# Editing a nanobody against a DUF952 domain-containing protein

The target is a DUF952 domain-containing protein from Actinomycetota.

Target sequence: MIFHIADRDRWLRSCVEGSYTASTTGVELADEGFIHLSTPQQVPGVVERFYRGMTNLVLLHVDETRLTAPLVYEQLAGAPEPFPHLYGPLNIDAVVHIDDPFPPPTLSVRTG

Starting nanobody, numbered sequentially along its chain: QVQLVESGGGLVQAGGSLRLSCAASGRTSSIYVMGWFRQAPGKEREIVGAIEWSGGSTYYADSVRGRVTISRDYAQNTVYLQMNSLKPEDTAVYYCAAALRDYLGGSTDFVRKKYWGQGTQVTVSS

Backbone model:
Amino acid sequence: MIFHIADRDRWLRSCVEGSYTASTTGVELADEGFIHLSTPQQVPGVVERFYRGMTNLVLLHVDETRLTAPLVYEQLAGAPEPFPHLYGPLNIDAVVHIDDPFPPPTLSVRTG
Amino acid sequence: QVQLVESGGGLVQAGGSLRLSCAASGRTSSIYVMGWFRQAPGKEREIVGAIEWSGGSTYYADSVRGRVTISRDYAQNTVYLQMNSLKPEDTAVYYCAAALRDYLGGSTDFVRKKYWGQGTQVTVSS
């Protein structure tokens, strides 16, 4: 199971359009050349590096056996380890679960 | 397994308003997102907006933001597109679409044009 942190509005749009082409931090597949994905262990670091303080996010759970575009685990210069990179659109039917909202709400002492 | 029935299109003067409806039937418990698209003459089909079914969160394309509202009647499985301050460039065939979720906590199945209405013409006169 691999993961993608998505803008919620972009994800909703993609569901009705039939494909997902955003990469990370507002970068498009067409500009980056691939979509950034993460292993479970990599998600916290990606949140801190690229999504700190951001709201309106969802976490896509991706079954890599359902992907139709090439998936390559590669360590680009400056990266501490290999990351999964998807060289093409993320087909919607590869998403098998969604955490919405992400991060999950925590218990709060405020009324509201 | 979902059928979509649209209504509400027509001719309207610039500056006017129109409300489109799309009623869903069949396995409506699987609906995850409903959306509105349009295709103007000589242009590619574009999204107008979408609504996440259970939570009601909406998305609007920049070209219509501030002039349209998507709402839903969850009990009647109906989505609405309220369009205000209509302009001649809003002239298009408007389509409703639904994306289904195959299983609660499972996978997402996307329902595309097979589950669209026939499309409804909106014509905005100058």

All structures and changes in binding described here are computed predictions rather than measurements.

## Trial 1: G35→R/S57→T

G35→R/S57→T on the binder lowers predicted binding relative to the starting design, which remains the parent. In the parent, G35 of CDR1 grazes the target's V16, and S57 of CDR2 hydrogen bonds to the target's R8. The variant cannot be placed reliably. Threonine keeps a hydroxyl, so crowding by the much larger arginine is the likelier cause, though neither edit is tested alone.

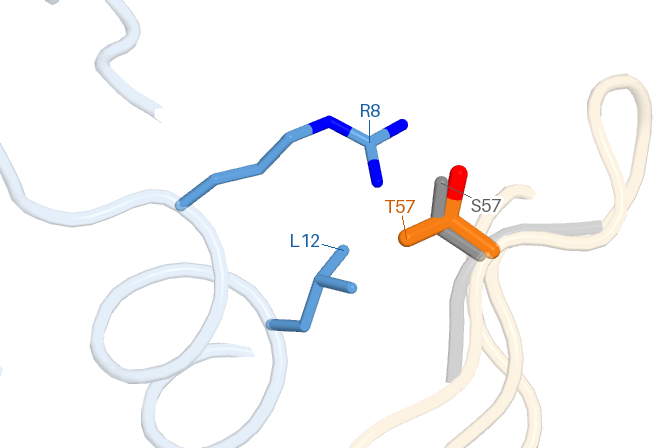
S57→T near target R8 and L12, laid onto the parent's pose, with the old side chain gray, the new one orange and target residues blue. Each close-up shows one of several predicted models, with close polar atoms joined by dashes; only those that persist from model to model count as bonds in the text.

## Trial 2: M34→S/Y59→I

Against the parent, the M34→S/Y59→I variant wins by a wide margin on predicted affinity, and both edits carry forward. CDR1 position 34 only brushes target V16, before and after. In CDR2, Y59 rests against target R13, while isoleucine reaches D9 as well, although binder E52 loses its packing against target R8. A compact, branched side chain may fit this helix better, but the serine could also contribute.

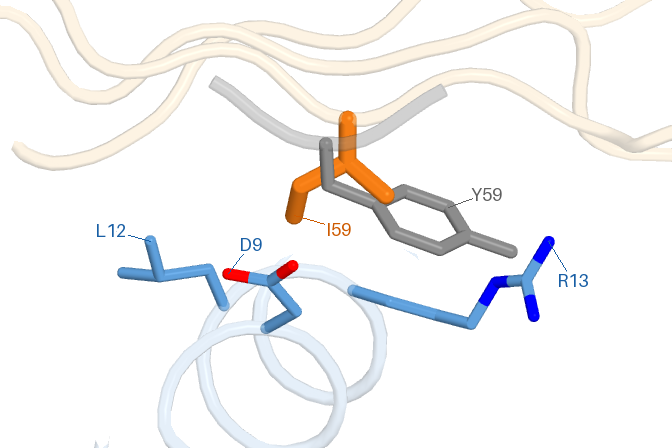
Y59→I beside target D9, L12 and R13.

## Trial 3: Y32→L

With Y32→L, predicted binding worsens sharply, and the parent stays. The CDR1 tyrosine hydrogen bonds to target W11 and lies against L12 and C15. Leucine is hydrophobic but has neither ring nor hydroxyl, and the variant finds no dependable pose. This suggests that the tyrosine anchors the binder to the helix.

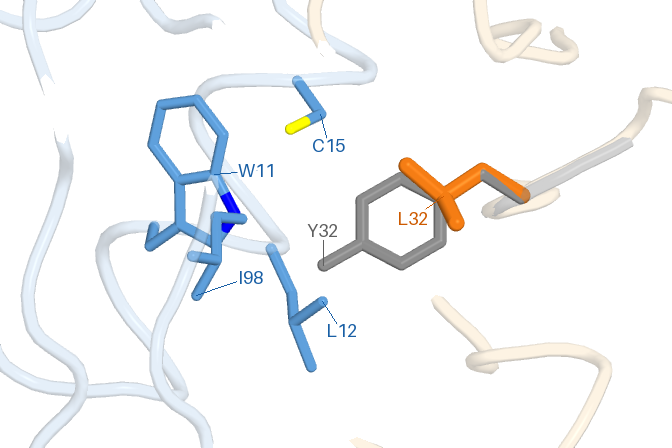
Y32→L near target W11, L12, C15 and I98, laid onto the parent's pose.

## Trial 4: T108→S/K114→R

T108→S/K114→R raises predicted binding, giving a new parent. Both sites are in CDR3, where position 108 stays at the fringe of target V96. K114 contacts target V16 and E17 and hydrogen bonds to the E17 backbone. Arginine adds a bond to the V16 backbone and reaches G18. Its broad guanidinium group plausibly suits the exposed carbonyls at a helix end. The pair gains even though binder I59 loses target R13 and binder F110 loses target W11 and I98.

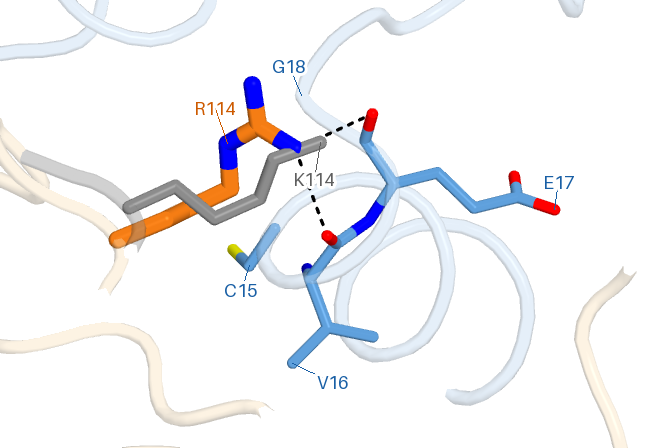
K114→R beside target C15, V16, E17 and G18.

## Trial 5: G35→W/D109→V/R114→L

The G35→W/D109→V/R114→L variant loses heavily on predicted affinity and is dropped. No trustworthy complex emerges. Leucine's side chain cannot make R114's hydrogen bonds to the backbone of target V16 and E17, and tryptophan adds great bulk close to V16. D109 only skims target V96 and H97. The three effects cannot be separated.

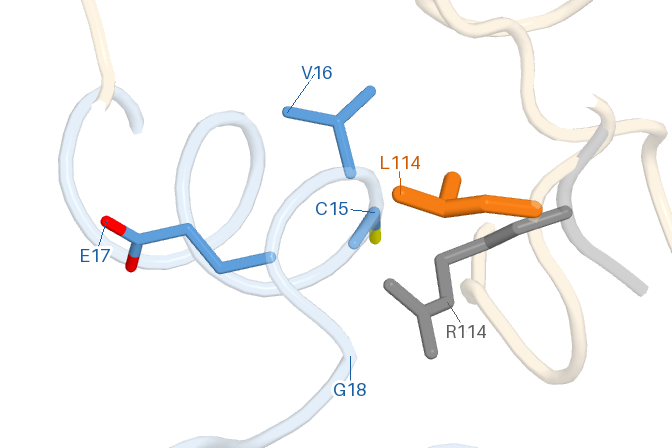
R114→L near target C15, V16, E17 and G18, laid onto the parent's pose.

## Trial 6: D109→G

With D109→G, predicted binding improves, and the edit joins the parent. Aspartate makes only slight contact with target V96 and H97, and glycine is similarly marginal near R66, D93, V95 and V96. The gains appear in its CDR3 neighbors. The S107 backbone now hydrogen bonds to target R66, while F110 forms a backbone-to-backbone bond with target V95 and settles against H97. Removing the side chain probably lets the loop lie closer to the target.

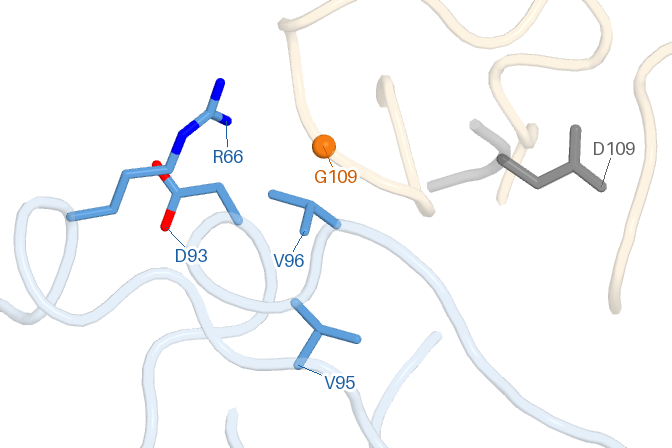
D109→G near target R66, D93, V95 and V96, with the old binder laid onto the new pose.

## Trial 7: V111→L/R114→G

V111→L/R114→G sends predicted binding far below the parent's and is not kept. In CDR3, V111 nestles against target C15 and I92, while R114 bonds to the backbone of target V16 and E17. The variant has no credible placement. Glycine removes the arginine's reach entirely, and leucine may fit valine's niche poorly, so either could be responsible.

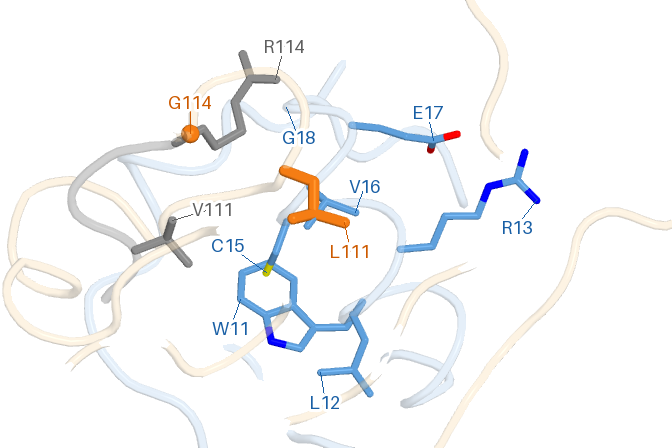
V111→L/R114→G near target W11, L12, R13 and C15 through G18, laid onto the parent's pose.

## Trial 8: G35→V/A99→K

Against the parent, G35→V/A99→K suffers a large loss in predicted affinity and is discarded. Binder G35 lies near target V16, and A99 of CDR3 sits against target C15. The variant's position is uncertain, but both edits enlarge small residues facing the helix, and lysine brings charge to a nonpolar spot. Crowding is a reasonable guess.

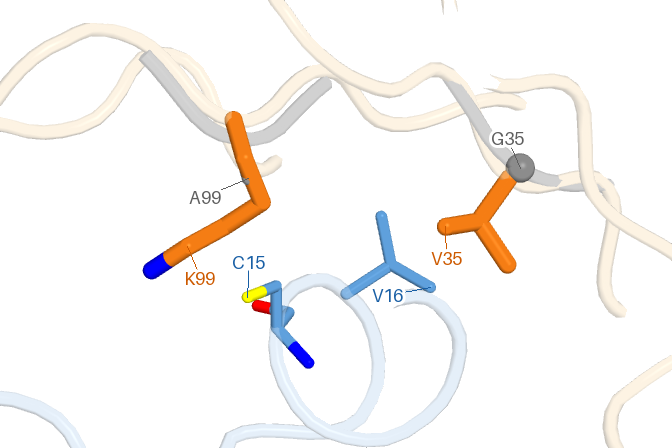
G35→V/A99→K near target C15 and V16, laid onto the parent's pose.

## Trial 9: R114→S

With R114→S, predicted binding worsens, so arginine stays. Serine still touches target V16 and hydrogen bonds to its backbone, but it loses the bond to E17 and the contact with G18. This single edit suggests that a hydrogen bond donor is not enough here, and that reach across the helix end also matters.

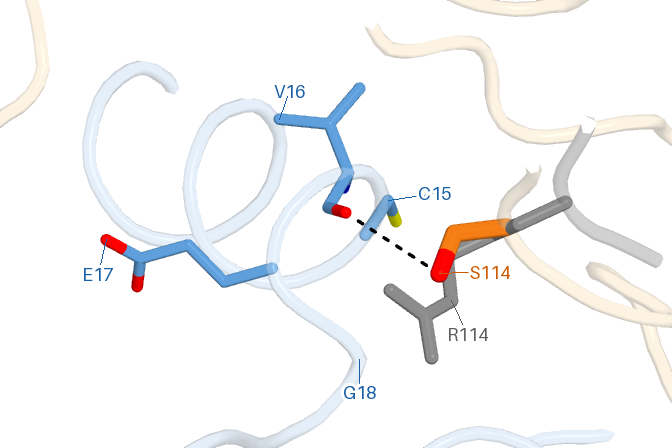
R114→S beside target C15, V16, E17 and G18.

## Trial 10: E52→Y/S107→M/S108→G

E52→Y/S107→M/S108→G raises predicted binding, and all three edits enter the parent. E52 of CDR2 has a salt bridge with target R8 and touches L12. Tyrosine trades that bridge for hydrogen bonds to the backbone of R8 and L12, and lies against R8, W11 and L12. Binder A50 gains target L12 and V16, and binder I59 regains target R13, while binder Y32 and A99 lose target L12 and C15, respectively.

In CDR3, position 107 gives up its backbone bond to target R66, and 108 remains peripheral. The ring's broad coverage of the helix is the likeliest source of the gain, though it is not isolated.

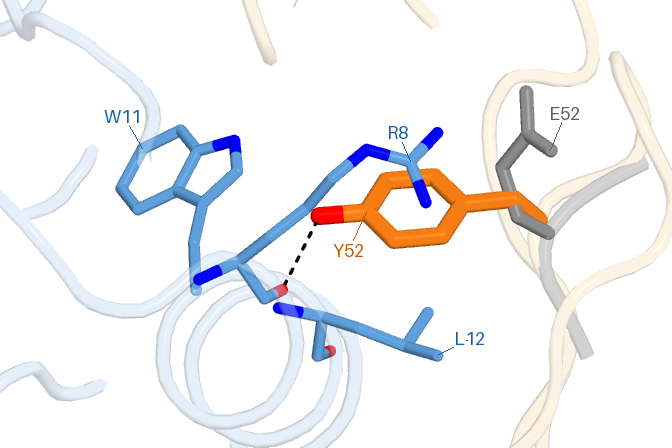
E52→Y beside target R8, W11 and L12.

## Trial 11: Y52→E/I59→Y

The Y52→E/I59→Y variant loses on predicted affinity, and the parent stands. Glutamate restores the salt bridge with target R8, but loses W11 and the backbone bonds and sits near the like charge of target D100. Y59 hydrogen bonds to target R13 yet lacks isoleucine's contact with L12. Binder A50 also leaves target L12 and V16. The new polar interactions apparently do not repay what is lost along the helix.

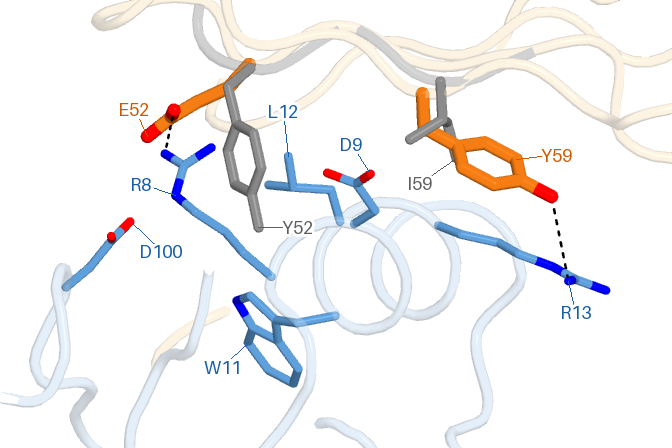
Y52→E/I59→Y among target R8, D9, W11, L12, R13 and D100.

## Trial 12: Y32→N

With Y32→N, predicted binding worsens greatly, and the edit is rejected. The parent's tyrosine hydrogen bonds to target W11, whereas the variant cannot be positioned with confidence. Asparagine can form hydrogen bonds but is much shorter. Taken with the leucine result, this suggests that the site needs tyrosine's combination of ring, length and polar tip.

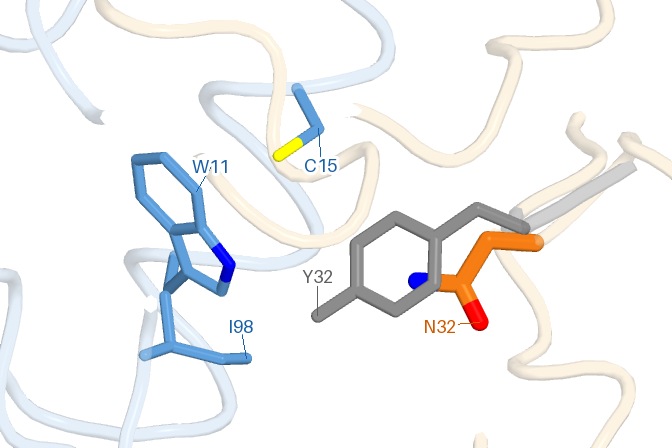
Y32→N near target W11, C15 and I98, laid onto the parent's pose.

## Trial 13: V33→A/M107→D

V33→A/M107→D leaves predicted binding about level, and the parent is retained. V33 of CDR1 presses against target L12 and V16, which alanine scarcely reaches. Position 107 regains its backbone bond to target R66. Binder A99 recovers target C15, while binder R114 loses its bond to target E17. Gains and losses may cancel, or each may be small.

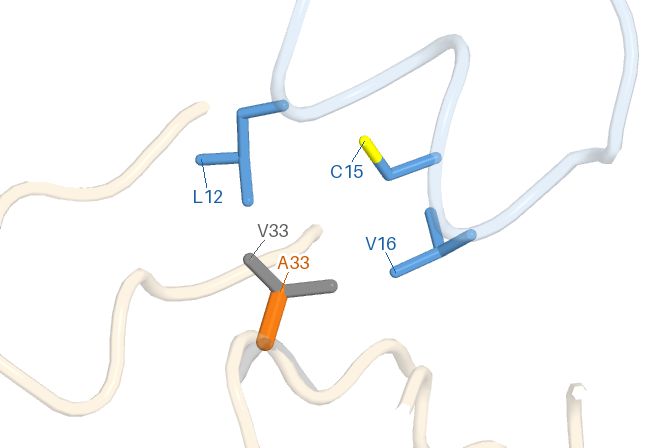
V33→A beside target L12, C15 and V16.

## Trial 14: Y52→R/G109→P

Against the parent, Y52→R/G109→P loses on predicted affinity and is set aside. Arginine forms a salt bridge with target D100 but approaches the positive R8, and it lacks tyrosine's backbone bonds and W11 contact. Binder A50 again leaves target L12 and V16. Proline contacts target R66 and D93 more fully than glycine does, though it may stiffen CDR3. With opposite charges nearby on the target, either charge at 52 seems to meet both a partner and a repulsion.

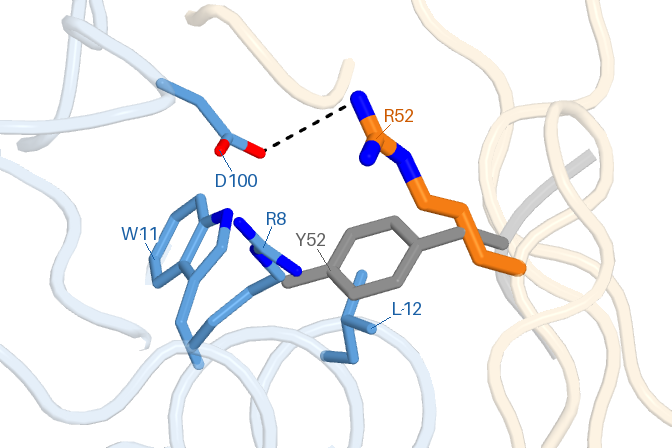
Y52→R beside target R8, W11, L12 and D100.

## Trial 15: A50→T/Y52→I

With A50→T/Y52→I, predicted binding drops steeply, so neither CDR2 edit is kept. The binder shifts on the target. Threonine meets target R13 in place of alanine's L12 and V16, and isoleucine keeps only L12 among tyrosine's partners. Binder S57 loses its hydrogen bond to target R8, and binder I59 loses target L12. Hydrophobicity alone may not suffice at 52, or the larger residue at 50 may displace the loop.

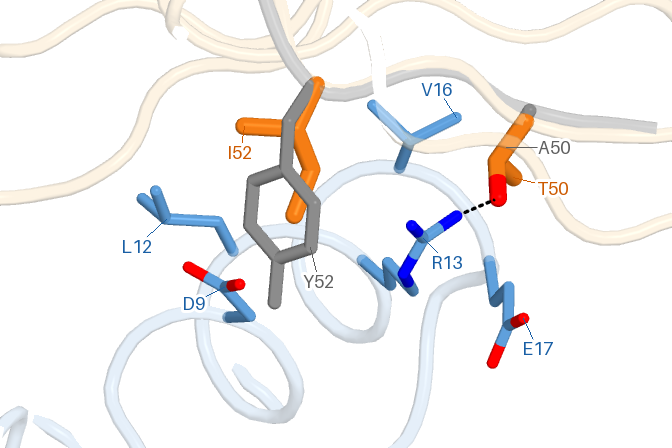
A50→T/Y52→I near target D9, L12, R13, V16 and E17, with the old binder laid onto the new pose.

## Trial 16: Y32→L

Y32→L, now made on the current parent, brings a large fall in predicted binding and is dropped. Leucine cannot supply the hydrogen bond to target W11, and again no reliable pose results. The edits adopted since trial 3 do not appear to relieve the dependence on this tyrosine.

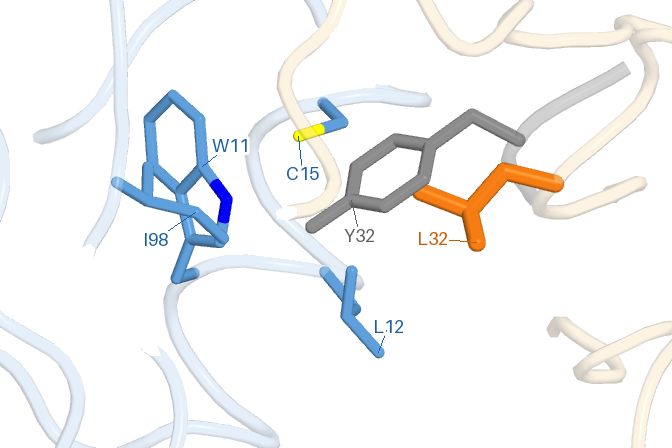
Y32→L near target W11, L12, C15 and I98, laid onto the parent's pose.

## Trial 17: Y52→E/A99→M

The Y52→E/A99→M variant loses badly on predicted affinity, leaving the parent in place. Glutamate again exchanges the ring's backbone bonds for a salt bridge with target R8, and binder A50 and I59 lose target L12. Methionine reaches target C15 and I92. Binder F110 gains target W11 and I92 but loses its backbone bond to V95. The larger residue at 99 may push CDR3 out of place, compounding the loss of tyrosine.

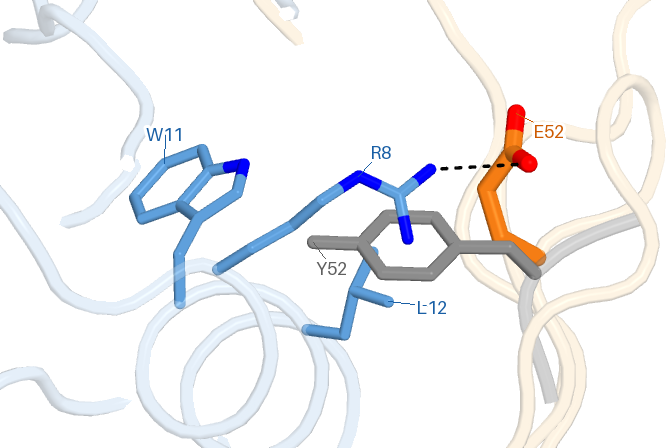
Y52→E beside target R8, W11 and L12.

## Trial 18: G108→A/V111→I

With G108→A/V111→I, predicted binding holds roughly steady, and the parent is kept. Position 108 stays at the edge of the interface, near target V96, and isoleucine contacts target I92 just as valine does. Binder R114 loses its bond to target E17, as in trial 13, so that bond alone seems dispensable.

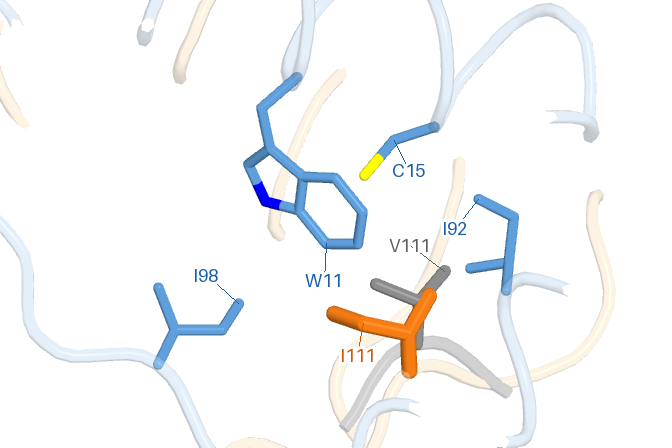
V111→I near target W11, C15, I92 and I98.

## The resulting design

The best design is the one from trial 10. It carries M34→S/E52→Y/Y59→I/S107→M/T108→G/D109→G/K114→R, has a confidently modelled interface, and is predicted to bind far better than the start.

Final sequence: QVQLVESGGGLVQAGGSLRLSCAASGRTSSIYVSGWFRQAPGKEREIVGAIYWSGGSTIYADSVRGRVTISRDYAQNTVYLQMNSLKPEDTAVYYCAAALRDYLGGMGGFVRKRYWGQGTQVTVSS

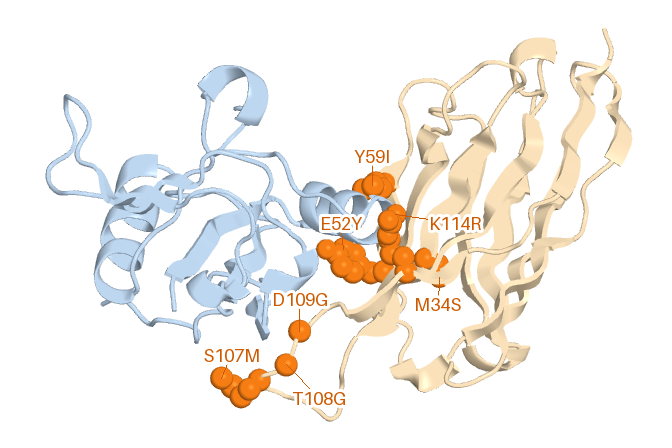
The whole final complex, with the target pale blue, the binder pale orange and side chains that differ from the start as orange spheres.

## What this target wants from a binder

The predictions favor close coverage of the target helix from R8 to E17. Binder Y32, hydrogen bonded to target W11, has the clearest support, since both leucine and asparagine cost heavily. Tyrosine is also favored at binder 52, where it covers target R8, W11 and L12 and bonds to the backbone. Nonpolar binder residues V33, A50 and I59 surround target L12, and binder S57 offers a hydroxyl to target R8. The untested framework residues F37 and I47 meet target V16 and R13, respectively.

In CDR3, the predictions favor arginine at 114 to span the helix end at target V16 to G18. They also favor glycine at 109, which appears to let binder F110 bond to the backbone of target V95 and lie along V95 to I98. Valine or isoleucine at binder 111 suits target I92, while binder 107 and 108 seem tolerant.

The predictions argue against replacing Y32 or shortening R114. They also disfavor charge at binder 52 and added bulk at binder 35, 50 or 99, although that evidence comes from combined edits.